Engineer: The target is a bacterial UPF0033 domain-containing protein.

Target sequence: MKNEVKIDRVLDLRGWSCPWCIVKTRSWLSRMKPGQILELFGTDPEALKNLPSILKNGNDRIIEVKKYPDYHRLLIRRG

Starting nanobody, numbered sequentially: QVQLVESGGGLVQAGGSLTLSCVASGRTFSLVAMGWFRQAPGKEREFVAAINLVLNTTNYADSVKGRFTISRDDAKNTVYLQMNSLKPEETAVYYCAAKDHWRLDLDSDDYDYWGQGTQVTVSS

This is the structural model for those sequences.
Amino acid sequence: MKNEVKIDRVLDLRGWSCPWCIVKTRSWLSRMKPGQILELFGTDPEALKNLPSILKNGNDRIIEVKKYPDYHRLLIRRG
Amino acid sequence: QVQLVESGGGLVQAGGSLTLSCVASGRTFSLVAMGWFRQAPGKEREFVAAINLVLNTTNYADSVKGRFTISRDDAKNTVYLQMNSLKPEETAVYYCAAKDHWRLDLDSDDYDYWGQGTQVTVSS
């Protein structure tokens, strides 16, 4: 059986470069309630490299990762 | 689509050290986690260590914490297991495993790709 995660917000940043991709991600997370899930699409590999460390000191948590040839998809739970 | 090849196994005295290597080939761009499992004769396969290649977090079985270290070399598509202070009861076939989709709290031991294994024998 497939386990589905409920998505509360979708942020599509494919085509956006850092640091704007990070700024947008943090802005959207800041407006979400604890426990809500952000689905994030992006293409800049620097976001994958930097988001884990940027989120480490807070309560937001990456809970799902999938990499595709042209983009990546993340789920982030608002802490 | 992904092939995993382990190496570095062998015979070592108790208290000794070994380094295992796992080289990934094929569609390695998709890999998001890799890990090590082991199976002793007559026992079930057990988790040893894993590394999340995106989050750069590591996890270890309680029995090996402080003695084993998992690490990576992305340029070589290789993951290493440094095993120190080896005990005779750690004699087993060690398997490399990898997955291309990672989700917290879902089938953490359900890996997609497996190597053929490398024998580690720890003598008294």

Analyst: Every structure and binding outcome here comes from computation rather than experiment.

Engineer: The first candidate combines Phe29Ile in the binder's CDR1 with Arg103Trp in CDR3. What do the original residues touch?

Analyst: Phe29 rests against target Tyr68 and Pro69, while Arg103 forms a salt bridge with target Glu64 and a hydrogen bond to the Asn3 backbone. The pair is predicted to weaken binding greatly, leaving no reliable pose. Losing the salt bridge may contribute, but the two effects cannot be separated.

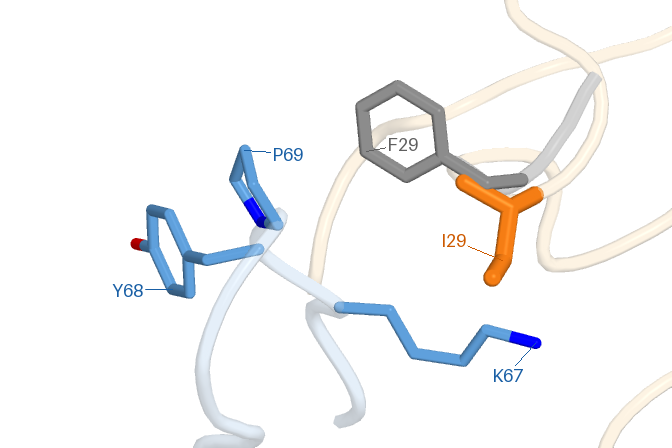
Phe29Ile laid onto the earlier pose near target Lys67, Tyr68 and Pro69, with the old side chain gray, the new one orange and target residues blue. In every panel, a dashed line is a polar contact in that particular model; only those that persist from model to model count as bonds in the text.

Engineer: What about His101Tyr in CDR3?

Analyst: His101 hydrogen-bonds to target Glu64 and lies against it and Lys66. Predicted binding is essentially unchanged. Tyrosine keeps these contacts, probably because it also offers a flat ring with a hydrogen-bond donor. The starting design remains the running best.

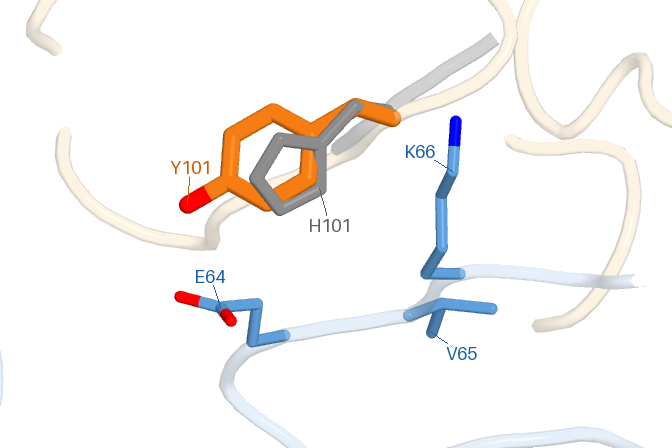
His101Tyr beside target Glu64, Val65 and Lys66.

Engineer: And Arg103Asn, replacing the binder's partner for target Glu64 and Asn3?

Analyst: It ranks worse, and its placement becomes uncertain. Short, neutral asparagine cannot form the salt bridge, which suggests that arginine's charge and reach matter.

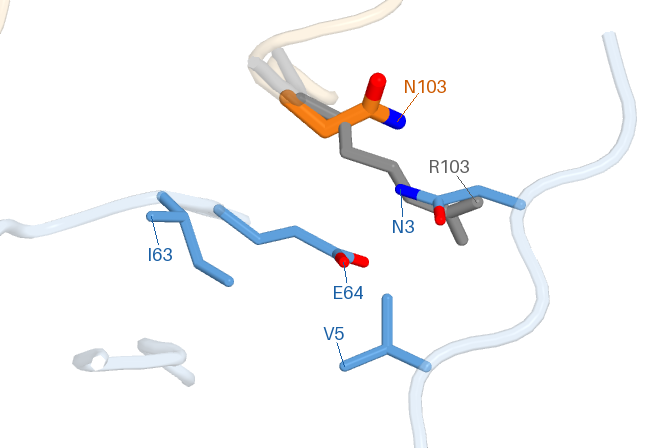
Arg103Asn near target Asn3, Val5, Ile63 and Glu64.

Engineer: How does Val54Tyr in CDR2 fare?

Analyst: Val54 sits against target Leu48 and Val65. The substitution is predicted to be neutral. Tyrosine keeps both neighbors, reaches target Pro52, Ile62 and Leu74, and hydrogen-bonds to the Leu48 backbone. The cost of fitting a larger residue may cancel those gains, so valine stays.

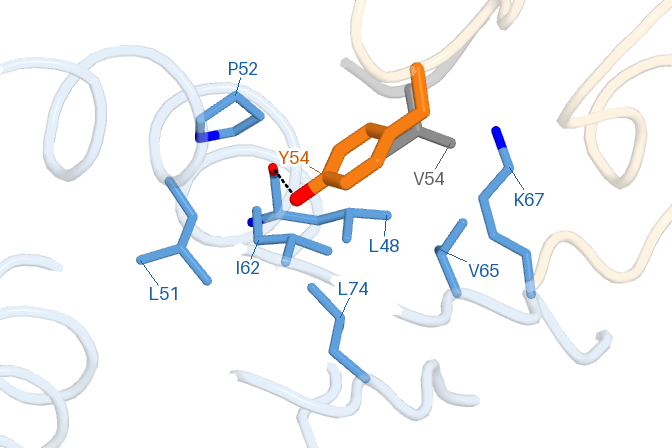
Val54Tyr among target Leu48, Pro52, Ile62, Val65 and Leu74.

Engineer: What happens with Val32Asp in CDR1 plus Leu104Val in CDR3?

Analyst: Val32 touches target Val65 and Lys67. Leu104 leans on target Ile63, and their backbones hydrogen-bond. This candidate ranks far worse, with no dependable pose. Burying a charge against Val65 could be costly, as could shortening residue 104.

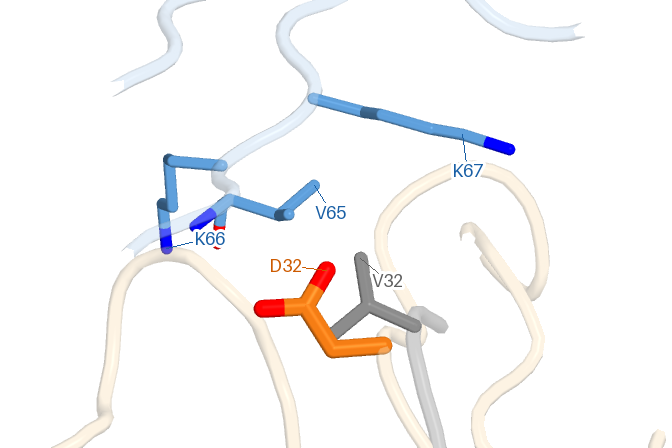
Val32Asp laid onto the earlier pose beside target Val65, Lys66 and Lys67.

Engineer: Suppose His101Tyr comes with Trp102Tyr.

Analyst: Alongside His101's contacts with target Glu64 and Lys66, Trp102 covers the target strand from Ile63 to Val65 and bonds to Val65 backbone to backbone. Predicted binding is sharply reduced, and the pose is unresolved. Since His101Tyr alone is tolerated, suspicion falls on losing tryptophan's broad ring, though that substitution is not tested separately.

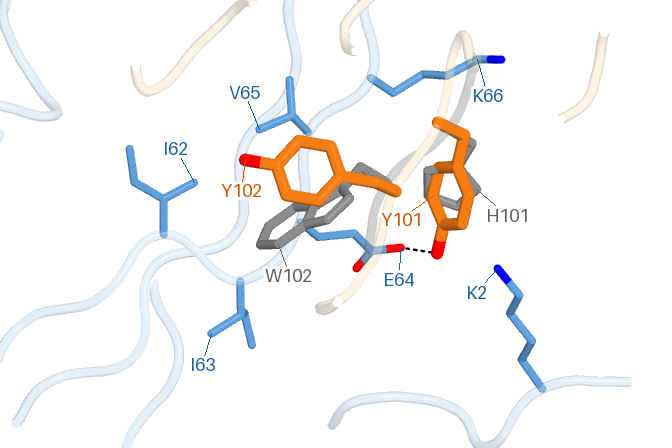
His101Tyr and Trp102Tyr along target Ile62 through Lys66.

Engineer: What does Leu55Asp do in CDR2?

Analyst: Leu55 nestles against target Pro52 and Ile62. Aspartate is computed to be highly unfavorable and yields no trustworthy pose. This nonpolar patch probably cannot repay a carboxylate for shedding its water.

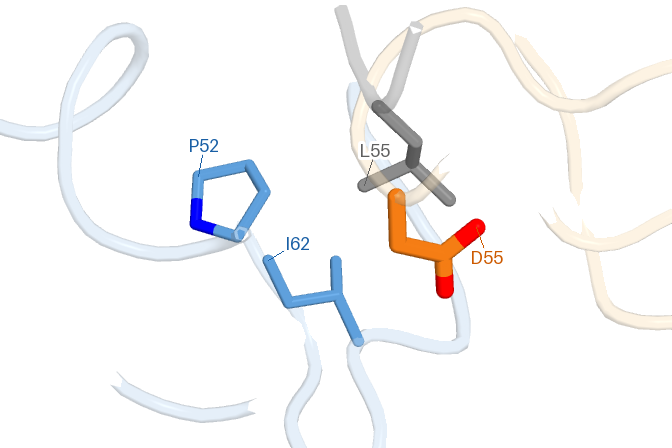
Leu55Asp beside target Pro52 and Ile62.

Engineer: How about Leu104Asn, at the binder's contact with target Ile63?

Analyst: That is predicted to be strongly deleterious, and the binder has no settled placement. Asparagine likely gives up leucine's nonpolar contact without gaining a compensating interaction.

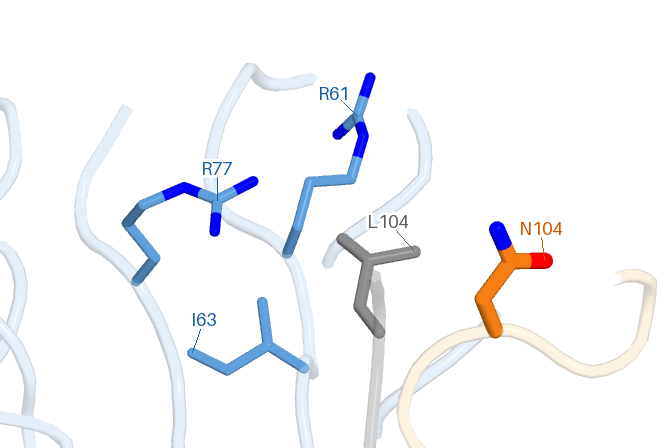
Leu104Asn near target Arg61, Ile63 and Arg77.

Engineer: And Leu104Glu, replacing that same leucine against target Ile63?

Analyst: It is predicted to strengthen binding and becomes the running best. Glutamate retains the packing and backbone bond with Ile63 while adding salt bridges to target Arg61 and Arg77. Unlike asparagine, it has both a negative charge and a longer aliphatic stem, which seem to suit a nonpolar residue flanked by arginines.

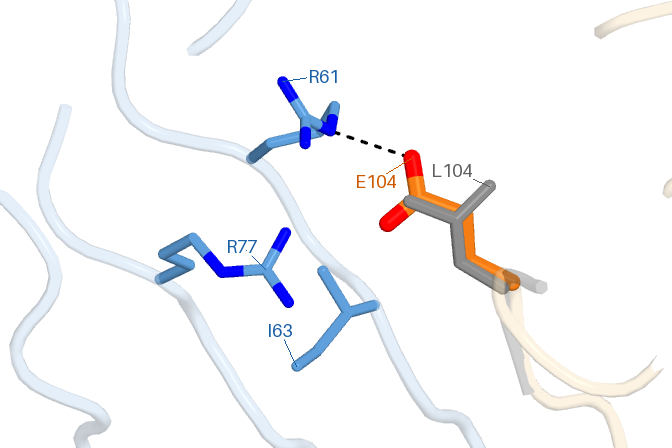
Leu104Glu near target Arg61, Ile63 and Arg77.

Engineer: With Glu104 in place, what do Phe29Asp and Leu31Ile do in CDR1?

Analyst: In the running best, Phe29 makes a backbone hydrogen bond with target Lys67, which Leu31 only grazes. Predicted binding is improved, so both substitutions carry forward. Asp29 keeps that bond, Ile31 gains one to Lys67, and binder Asp100 now pairs its backbone with Lys67's. The loops may settle better against the strand, but this candidate cannot show which substitution is responsible.

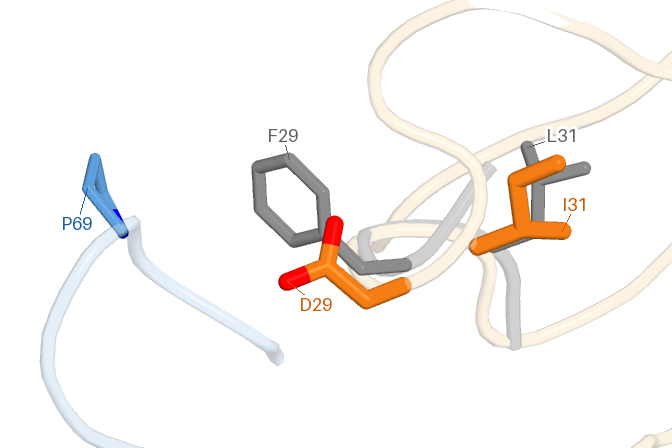
Phe29Asp and Leu31Ile with target Pro69.

Engineer: What if Ile31Leu reverses one of them, at that backbone bond to target Lys67?

Analyst: It ranks about the same, and Ile31 stays. Leucine makes the bond too, which points to Phe29Asp as the source of the preceding gain, although its direct contacts do not explain why.

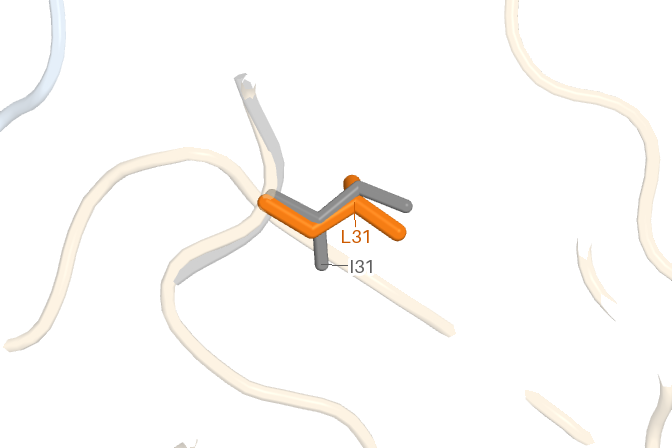
Ile31Leu, with no target residue close enough to draw.

Engineer: What about Val54Phe, where the binder's valine meets target Leu48 and Val65?

Analyst: It is computed to be very unfavorable. Phenylalanine reaches the same target residues as tyrosine, including Pro52, Ile62 and Leu74, but lacks the hydrogen bond to Leu48. Perhaps that bond offsets the cost of a bulky ring, though the two candidates also differ elsewhere. More contact alone is evidently not enough.

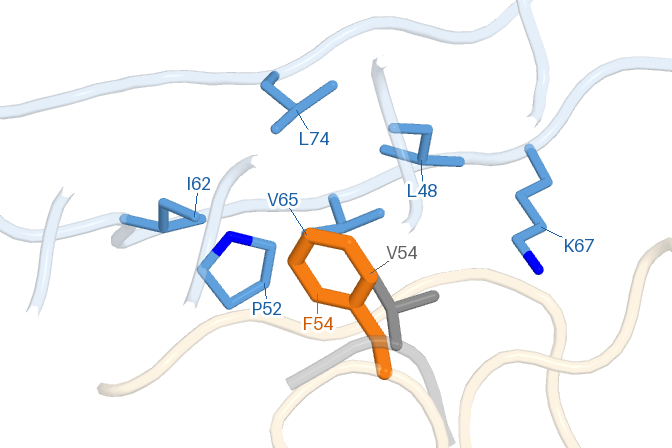
Val54Phe among target Leu48, Pro52, Ile62, Val65 and Leu74.

Engineer: How does Ser30Leu in CDR1 fare with Asp100Asn in CDR3?

Analyst: Ser30 brushes target Lys67. Asp100 packs and forms a salt bridge with target Lys66, besides its backbone bond to Lys67. The pair is predicted to be beneficial and becomes the running best. Leu30 lightly touches Lys67, Tyr68 and Pro69, while Asn100 keeps only the backbone bond. Elsewhere, binder Arg27 gains a hydrogen bond to the target's Pro69 backbone, and binder Leu106 meets target Asn3. Small loop shifts may outweigh the lost salt bridge, but neither substitution can take sole credit.

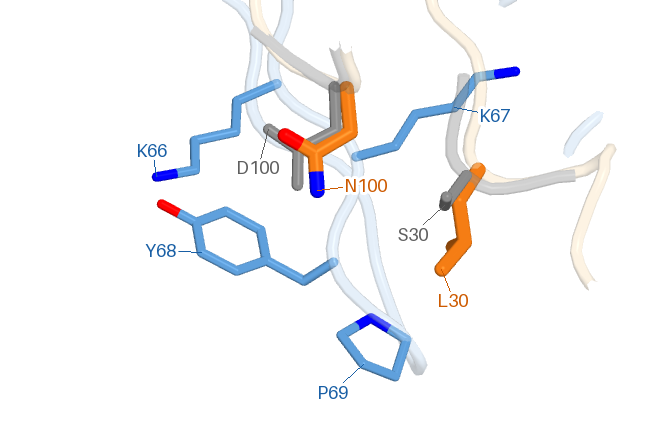
Asp100Asn and Ser30Leu near target Lys66, Lys67, Tyr68 and Pro69.

Engineer: And His101Trp with Ser108Thr, both in CDR3?

Analyst: His101 still engages target Glu64 and Lys66, whereas Ser108 has no lasting target contact. The candidate ranks far worse and has no credible pose. Position 101 is the likelier cause because it sits in the interface, though an effect of threonine on loop shape is possible.

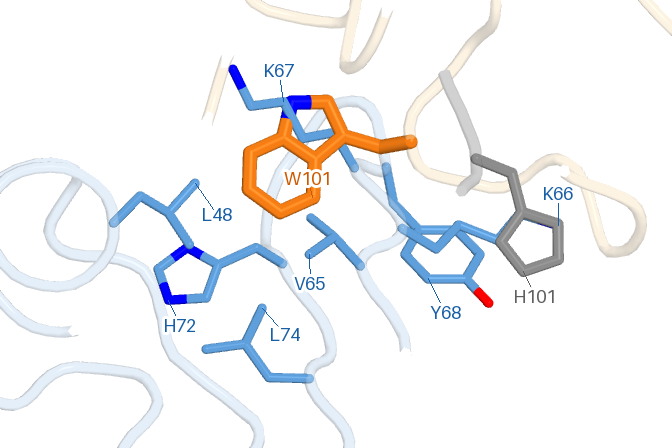
His101Trp laid onto the earlier pose near target Val65, Lys66, Lys67 and Tyr68.

Engineer: What does His101Trp do alone at that site by target Glu64 and Lys66?

Analyst: Predicted binding is again greatly reduced, without a reliable pose, so tryptophan is enough to cause the drop. Given that tyrosine is tolerated in the starting design, the fused rings may be too wide or may misplace the hydrogen-bond donor.

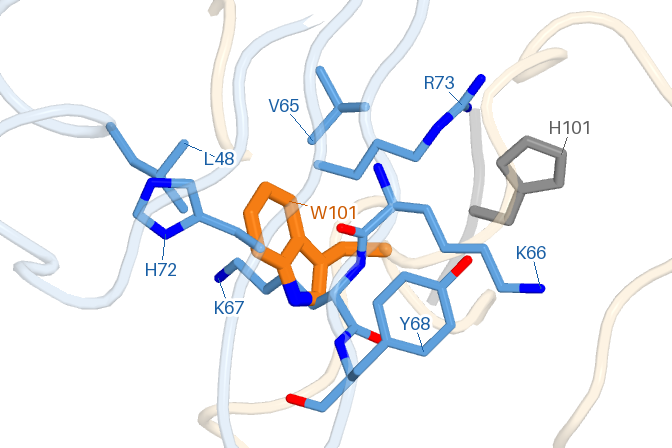
His101Trp alone, laid onto the earlier pose near target Val65, Lys66, Lys67 and Tyr68.

Engineer: And Ile31Leu in the current running best, where isoleucine has its backbone bond with target Lys67?

Analyst: It is predicted to be neutral here too. The bond persists, presumably because it depends little on how the side chain branches. Ile31 stays.

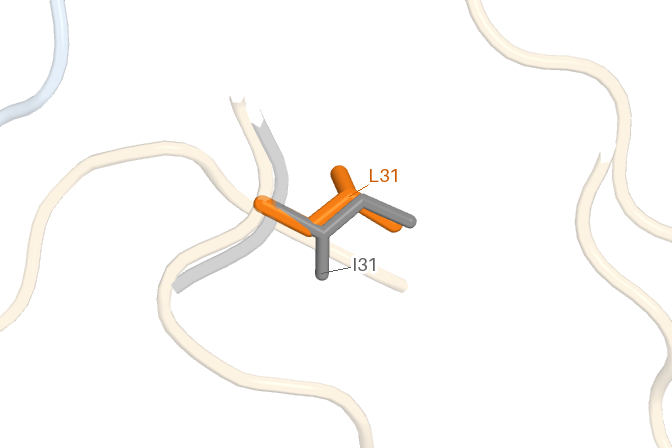
Ile31Leu in this background, with no target residue near enough to draw.

Engineer: Which design is best overall?

Analyst: The one carrying Phe29Asp, Ser30Leu, Leu31Ile, Asp100Asn and Leu104Glu. It ranks far better than the start, and its interface is predicted with confidence.

Final sequence: QVQLVESGGGLVQAGGSLTLSCVASGRTDLIVAMGWFRQAPGKEREFVAAINLVLNTTNYADSVKGRFTISRDDAKNTVYLQMNSLKPEETAVYYCAAKNHWREDLDSDDYDYWGQGTQVTVSS

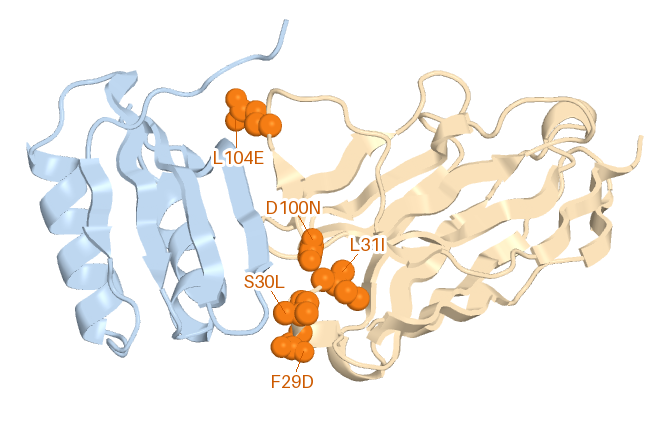
The final complex, with the target pale blue, the binder pale orange and side chains that differ from the start as orange spheres.

Engineer: What does this target want from a binder?

Analyst: The predictions favor a CDR3 that pairs with the target strand, with binder residues 100, 102 and 104 making backbone bonds to target Lys67, Val65 and Ile63. Among binder side chains, they favor Glu104 facing target Arg61 and Arg77, Arg103 facing Glu64, histidine or tyrosine at 101, and probably tryptophan at 102.

Binder Val54 and Leu55 suit the target's nonpolar patch around Leu48, Pro52, Ile62 and Val65. In CDR1, the predictions favor Asp29, accept leucine or isoleucine at 31, and tentatively support keeping Val32. Leu30 and Asn100 are supported only together.

They disfavor aspartate at 55, phenylalanine at 54, tryptophan at 101, and asparagine at 103 or 104.